# A helical minibinder against a Rhodobacterales cyclic nucleotide-binding domain

The surface covered by the binder ran along a long helix near the target's C-terminus, where leucines alternated with charged side chains, and continued over shorter helices toward a group of strands. The target was a cyclic nucleotide-binding domain-containing protein from Rhodobacterales, and the binder was a 63-residue design with two helices. Nothing was measured in a lab: every structure and outcome here was a computed prediction.

Target sequence: MKSKKDINIWDPNEIVYKAGDKSVSAYLVLDGSAEIISADGVKLNSFGPNELFGEASLVLKSDRTVSVVAGPTGLSAKVISSANLRKRLQKDVFLSALVRKLETRLITANQKIDALSQKTKKSK

Starting binder: MSEDEELDEYFEQERKDADKILEFAKKAFNNGDIDNAIFYLEIFLMIMFKIRMARERLRRYRS

The predicted pose of the binder on its target:
């Protein structure tokens, strides 16, 4: 991994972070891809240019829940500093509460979509 | 109201609440506080991306 003024570059298939690592930054993909891998080693998703990853754990102060590796052509991404973001969020009680409310509601919505998708598969 | 229909209300309310963060960014820009403006915009974009991805999942389920 090479770093140059808030841009990180990874070689093909290089590990960006592993499940269980502390969340220190979010990333905005500039080129290549980021491959999302479960703790069990299953590929879950792929993010390409102009997509953001690693952001949810920054706000909720959680460890990484998945692993990320650079795709087959590599990855370059803009780094969004989690340390600065967390410090500023902690100092703003209203914004922290608003962001937490937004994230909690999104978690609930995604859980409901998961449940609907499972019902559809079973009722074929 | 079904769980499916409740999700539209969830996303509408989520969008309205997220817009409050965008207003913070606009106010900071208007005051010349570029550092806070960028900070608020980073938060807003992070939230809007998650909203968009969840709505896309719902659209795929409905189609």
């Amino acid at each position: 991994m090479k770093s140059k003024k808030d841009i990180n570059i990874w070689d093909p298939n290089e590990i960006v972070y592993k499940a269980g690592d502390k969340s220190v930054s979010a990333y905005l993909v500039l080129d290549g891809s980021a491959e999302i891998i479960s703790a069990d080693g299953v590929k879950l998703n792929s993010f390409g240019p102009n997509e953001l990853f690693g952001e949810a754990s920054l706000v909720l102060k959680s460890d990484r829940t998945v692993s990320v590796v650079a795709g087959p052509t590599g990855l370059s991404a803009k780094v969004i500093s989690s340390a600065n973001l967390r410090k500023r969020l902690q100092k703003d009680v209203f914004l922290s509460a608003l962001v937490r409310k937004l994230e909690t509601r999104l978690i609930t919505a995604n859980q409901k979509i998961d449940a609907l998708s499972q019902k559809t598969k079973k009722s074929k | 109201m079904s769980e499916d229909e409740e999700l539209d209300e969830y996303f509408e309310q989520e969008r309205k609440d997220a817009d409050k963060i965008l207003e913070f960014a606009k106010k900071a820009f208007n005051n010349g506080d570029i550092d806070n403006a960028i900070f608020y915009l980073e938060i807003f974009l992070m939230i809007m991306f998650k909203i968009r991805m969840a709505r896309e999942r719902l659209r795929r389920y409905r189609s």

Each step was made on the best design so far and compared with it.

## The face of the target's long helix

Step 1 changed binder tyrosine 10 to aspartate, and predicted binding deteriorated. In helix 1, Tyr10 had rested against the target's Arg105, Thr108 and Lys112. The variant could not be placed on the target with confidence. A negative charge might seem suited to those basic neighbours, but it probably could not replace a broad ring lying along their side chains. Tyr10 stayed.

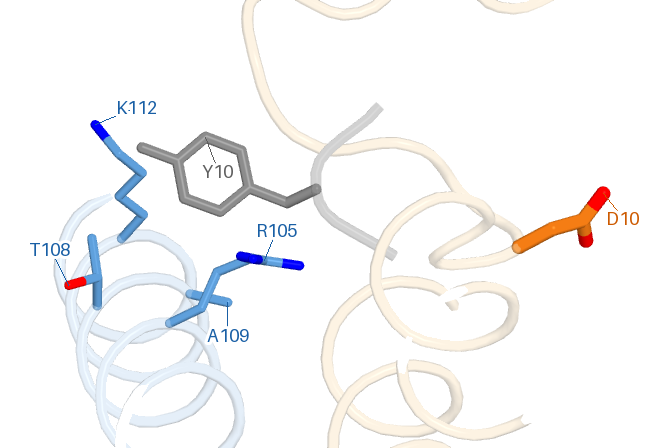
Tyrosine 10 to aspartate near target Arg105, Thr108 and Lys112, with the old side chain gray, the new one orange and target residues blue. Here and below, any dashes link polar atoms that lie close in one sampled model; only those that persist from model to model count as bonds in the text.

With glutamate 14 changed to phenylalanine in step 2, the binder likely ranked below the best design so far. One turn along helix 1, Glu14 had touched the target's Leu102 and Leu106 while forming a salt bridge with Arg105. No reliable arrangement emerged for the variant. Phenylalanine could in principle suit the leucines, but it had no charge to offer the arginine. The change was dropped.

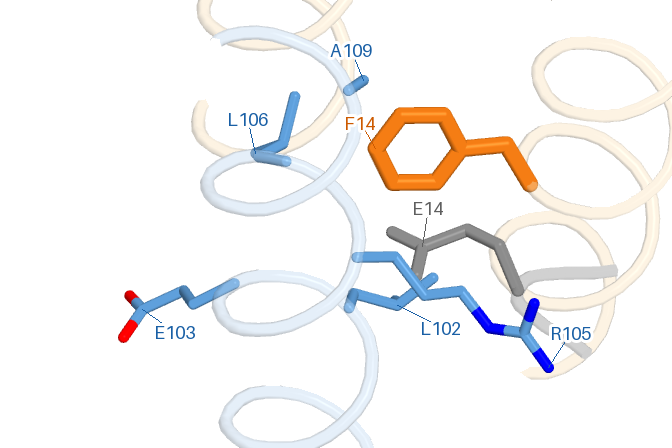
Glutamate 14 to phenylalanine, with target Leu102, Arg105 and Leu106.

Step 3 changed isoleucine 47 to lysine, and interaction with the target was predicted to be strongly disfavoured. Ile47, in helix 2, had sat against the target's Leu102, and the variant's position was left uncertain. The likely cost was putting a charge into a hydrophobic contact, where it would have to give up water. Ile47 was retained.

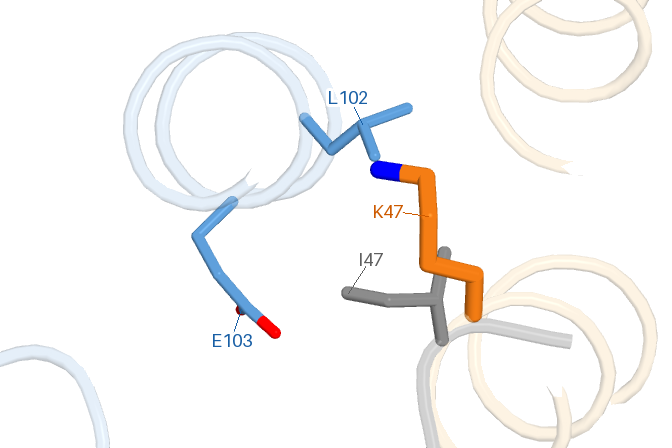
Isoleucine 47 to lysine, beside target Leu102 and Glu103.

## Along the long helix, from its tip inward

In step 4, the tyrosine 61 to asparagine variant was expected to bind about as well as the best design so far. Near the end of helix 2, Tyr61 had leaned on the target's Leu116. Asparagine kept that contact and added a hydrogen bond to Ser117. Elsewhere, gains such as binder Met46 reaching target Leu58 came with losses such as binder Ile21 leaving target Leu95. This peripheral site apparently did not need a ring, and the change was not kept.

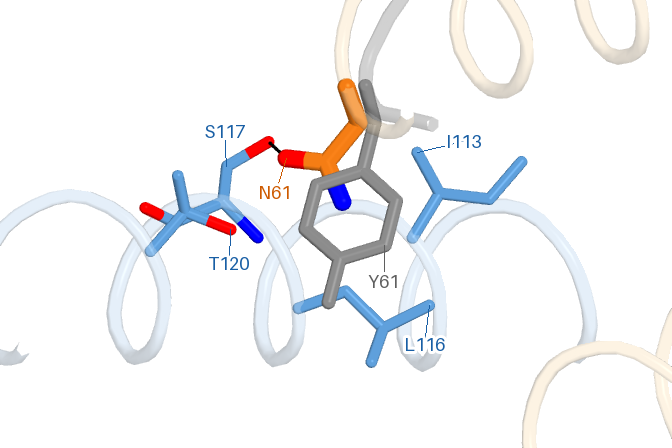
Tyrosine 61 to asparagine, near target Leu116 and Ser117.

For step 5, glutamate 14 to lysine, the computed call was weaker binding. The side chain that had paired with the target's Arg105 now carried the same charge as it, and the complex could not be modelled with confidence. Repulsion may have contributed, but neutral phenylalanine had also fallen short, so the simplest shared explanation was loss of the salt bridge. Glu14 remained.

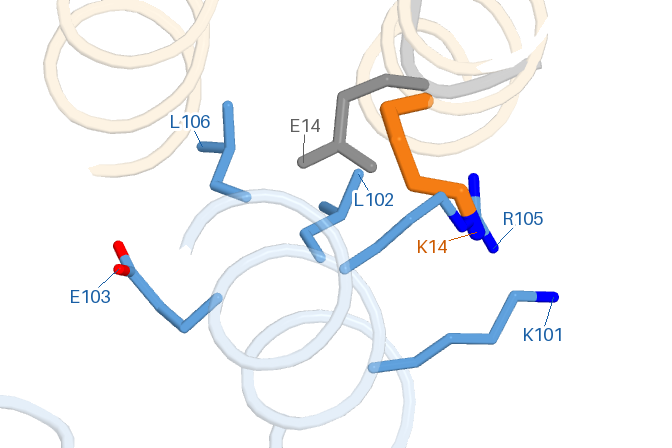
Glutamate 14 to lysine, with target Lys101, Leu102, Arg105 and Leu106.

Predicted binding remained comparable after step 6 changed alanine 54 to methionine. Ala54, in helix 2, had only grazed the target's Leu106, Asn110 and Ile113. Methionine settled against Asn110, and binder Arg57 gained a hydrogen bond to that residue's backbone, while binder Phe11 lost touch with target Ala109. There seemed to be room for a larger side chain, but little reward for bulk alone. The change was set aside.

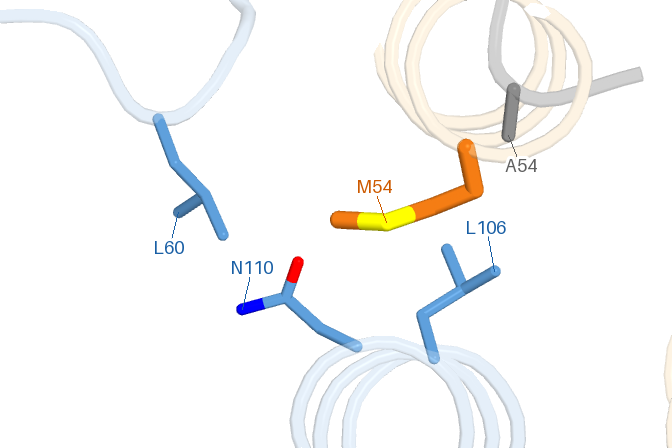
Alanine 54 to methionine, among target Leu60, Leu106 and Asn110.

With tyrosine 10 changed to glutamine in step 7, the design likely ranked lower as a binder. The ring's contacts with the target's Arg105, Thr108 and Lys112 gave way to an uncertain placement. Glutamine is neutral and longer than aspartate, yet neither could stand in for tyrosine, which suggested that the flat aromatic surface mattered. Tyr10 was left in place.

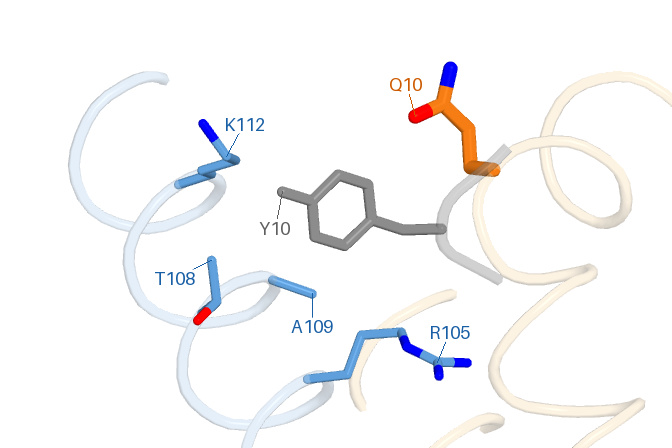
Tyrosine 10 to glutamine, facing target Arg105, Thr108, Ala109 and Lys112.

## The hydrophobic patch around target Leu85

Step 8 changed isoleucine 43 to phenylalanine, and the modelled interaction was disfavoured. From helix 2, Ile43 had nestled against the target's Leu85 and Leu89. The variant had no dependable bound position. Both side chains are hydrophobic, so shape was the likelier problem: a large, rigid ring may not have fitted the space that held isoleucine. The change was discarded.

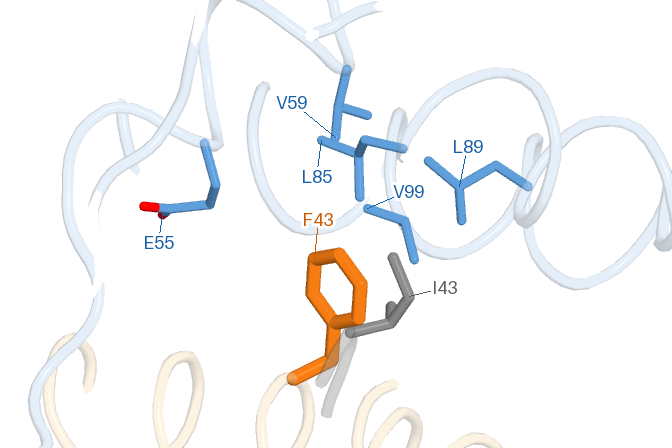
Isoleucine 43 to phenylalanine, near target Val59, Leu85 and Leu89.

In step 9, the glutamate 42 to leucine variant was predicted to bind far better. Glu42 had hardly reached the target's Ile80, whereas leucine fitted against both Ile80 and Leu85. Binder Ile38 also picked up target Leu52, and binder Ala18 met target Leu102. The salt bridge from binder Glu6 to target Lys112 disappeared, as did the contact of binder Ile43 with Leu85.

The gain plausibly came from replacing a charge with a nonpolar side chain on a hydrophobic patch. The target's Glu55 also lay nearby and may have made glutamate unwelcome. Leu42 became part of the best design so far.

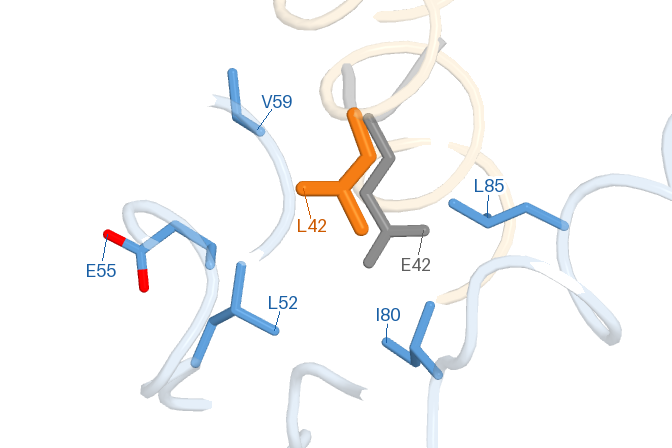
Glutamate 42 to leucine, with target Leu52, Glu55, Ile80 and Leu85.

## Helix 2, from target Asn110 to the strands

For step 10, alanine 54 to threonine, the computed call was better binding. Where alanine had made only glancing contact, threonine pressed against the target's Leu106 and Asn110 and formed a hydrogen bond with Asn110. The salt bridge from binder Glu6 to target Lys112 returned, and binder Gln13 and Glu14 lay against target Arg105, although binder Phe11 and Ala18 lost contacts.

Threonine's hydroxyl offered the asparagine a polar partner that methionine had not, which may explain the difference, though methionine had been tried before Leu42 was present. Thr54 was carried forward.

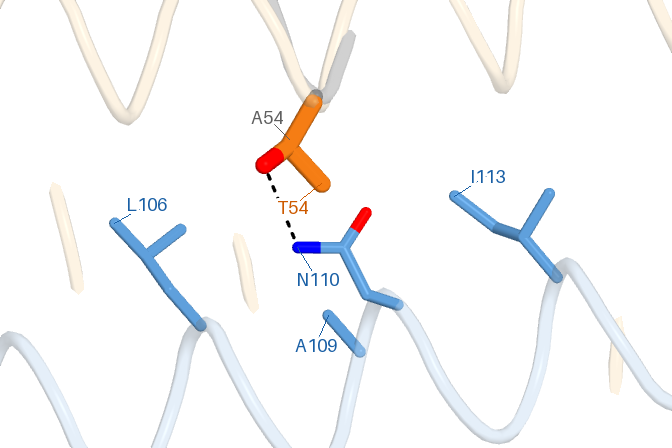
Alanine 54 to threonine, beside target Leu106, Asn110 and Ile113.

Step 11 combined isoleucine 38 to alanine, phenylalanine 39 to histidine and isoleucine 51 to threonine, and predicted binding improved. All three lay in helix 2. Ala38 kept the contact with target Leu28, and Thr51 kept the one with target Leu106. Phe39 had touched the target's Leu85, Arg88, Leu89 and Leu95; His39 held on to Leu85 and Arg88 and traded the others for Ile80. Binder Ala18 and Ile21 gained target Leu102, and binder Ile34 reached target Asn50, while Thr54 lost Leu106.

Smaller side chains may have let the helices settle differently, but no change was tested alone, so none could be given the credit. All three were kept.

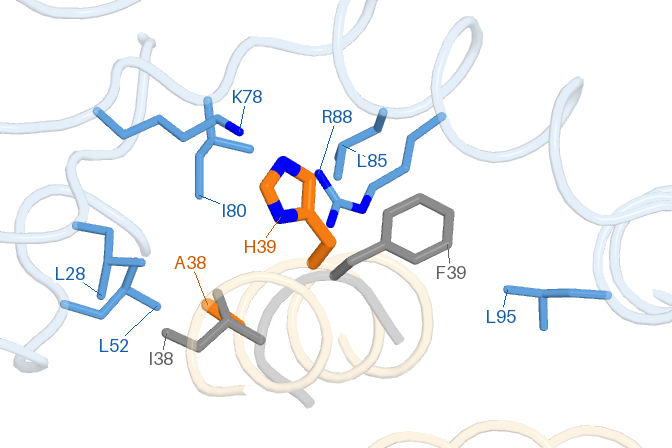
Phenylalanine 39 to histidine and isoleucine 38 to alanine, with target Leu28, Ile80, Leu85 and Arg88.

## The basic pair at target Lys101 and Arg105

With aspartate 17 changed to tyrosine in step 12, the binder likely ranked far below the best design so far. Asp17, in helix 1, had formed salt bridges with the target's Lys101 and Arg105 while touching Leu98 and Leu102. Tyrosine lay against the same residues but made neither salt bridge. Binder Tyr10 gained a backbone hydrogen bond to Arg105 and lost target Lys112, and binder Ala18 and Lys20 also lost contacts. The ring apparently could not make up for the short acidic side chain, so Asp17 stayed.

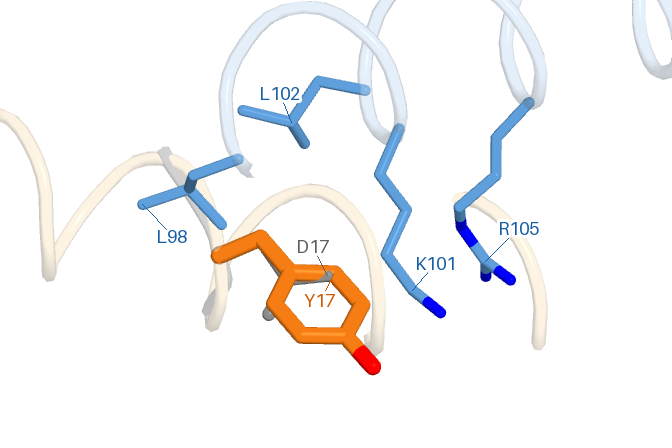
Aspartate 17 to tyrosine, with target Leu98, Lys101, Leu102 and Arg105.

Step 13 changed aspartate 17 to glutamate, and here too the interaction was predicted to be strongly disfavoured. The charge that had paired with the target's Lys101 and Arg105 was preserved, yet no trustworthy complex emerged. Tyrosine and glutamate are both longer than aspartate, which suggested that this site needed the right reach as well as a charge. The change was not adopted.

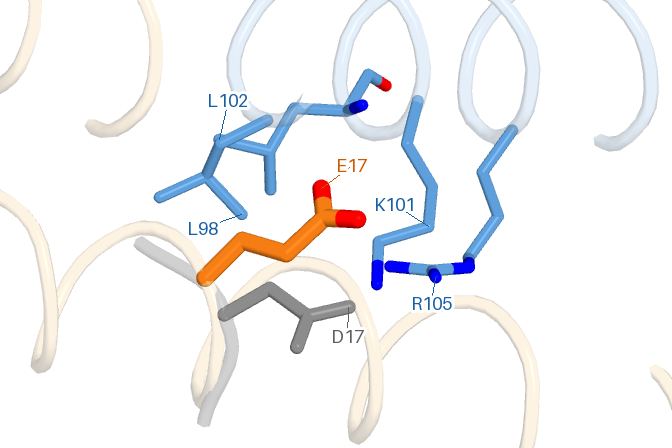
Aspartate 17 to glutamate, facing target Lys101 and Arg105.

## Target Val59 and the margins of the interface

In step 14, the methionine 46 to glutamine variant was expected to bind far worse. Met46 had extended from helix 2 to the target's Val59, and glutamine still touched it. The only contact lost was between binder Leu42 and target Ala26, too small a difference to explain the result. One possibility was that a polar amide was costly to bury beside valine. Met46 was retained.

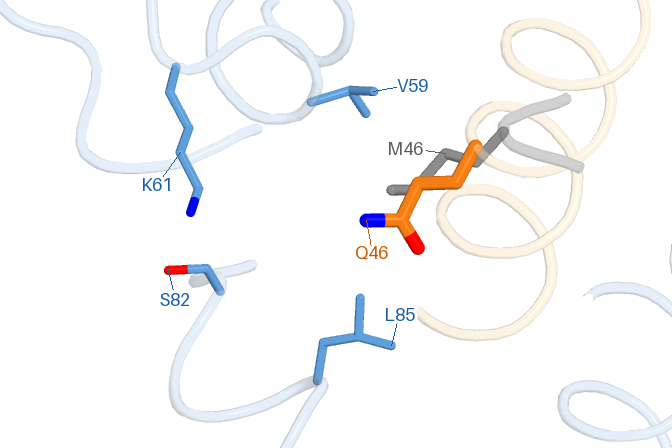
Methionine 46 to glutamine, near target Val59 and Leu85.

For step 15, serine 63 to glutamine, the computed call was no real difference. Neither side chain, in the loop at the binder's C-terminus, made lasting contact with the target. Binder His39 gained a hydrogen bond to target Arg88 far away, without evident benefit. The change was left out.

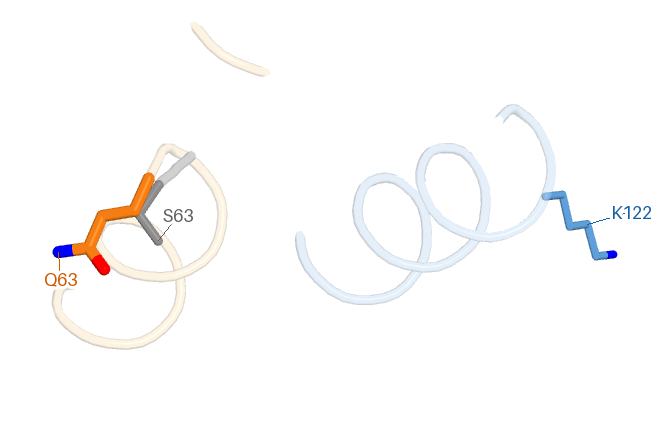
Serine 63 to glutamine, with target Lys122.

Predicted binding improved after step 16 changed phenylalanine 24 to tryptophan. In the best design so far, Phe24 of helix 1 had touched only the target's Leu95, whereas tryptophan spread across Phe94, Leu95 and Leu98. Binder Phe29 reached target Leu28 and Asn50, and binder Gln13 gained a backbone hydrogen bond to target Arg105. Losses included the salt bridge from binder Asp35 to target Arg88. The larger ring probably covered this hydrophobic patch more fully, and Trp24 was kept.

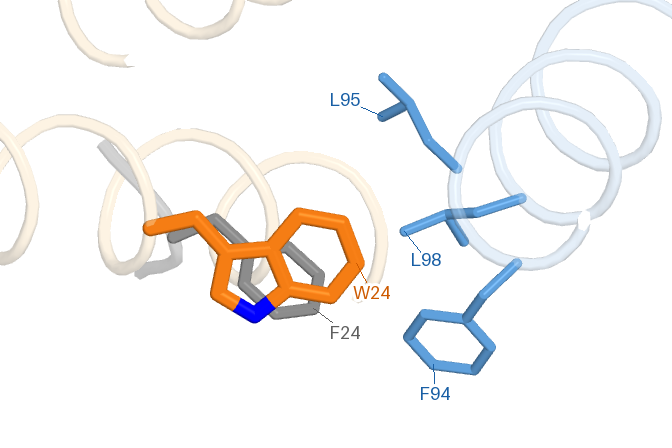
Phenylalanine 24 to tryptophan, against target Phe94, Leu95 and Leu98.

## The complex as a whole

The design from step 16 was the best overall, with a confidently modelled interface and far better predicted binding than the start. It carried Trp24, Ala38, His39, Leu42, Thr51 and Thr54.

Final binder: MSEDEELDEYFEQERKDADKILEWAKKAFNNGDIDNAAHYLLIFLMIMFKTRMTRERLRRYRS

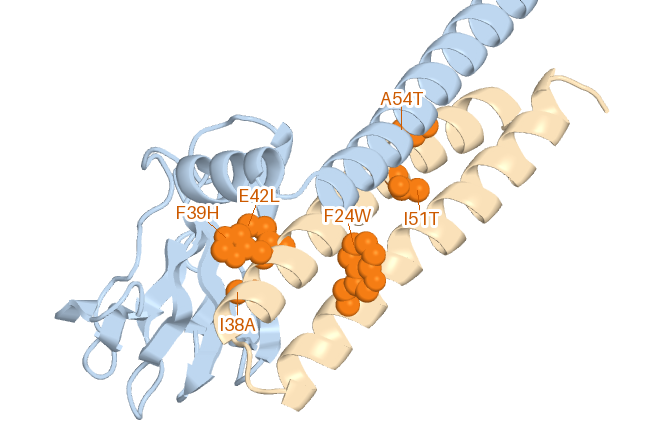
The final complex, with the target pale blue, the binder pale orange and side chains that differ from the start as orange spheres.

## What this target wanted from a binder

On binder helix 1, the predictions favoured an aromatic ring at position 10, along target Arg105 and Lys112, and a large ring at 24, over target Phe94, Leu95 and Leu98. Between them, they favoured Glu14 and the short Asp17, paired with the target's Arg105 and, for Asp17, Lys101.

On helix 2, they favoured nonpolar side chains of suitable shape: Leu42 and Ile43 at target Leu85, Met46 at Val59 and Ile47 at Leu102. A small hydrogen-bonding side chain at 54 suited target Asn110. Ala38, His39 and Thr51 were supported only as a set, and positions 61 and 63 tolerated the changes tried.

The predictions argued against removing the ring at 10 or the acid at 14, lengthening 17, enlarging 43, and placing charged or polar groups at 42, 46 or 47.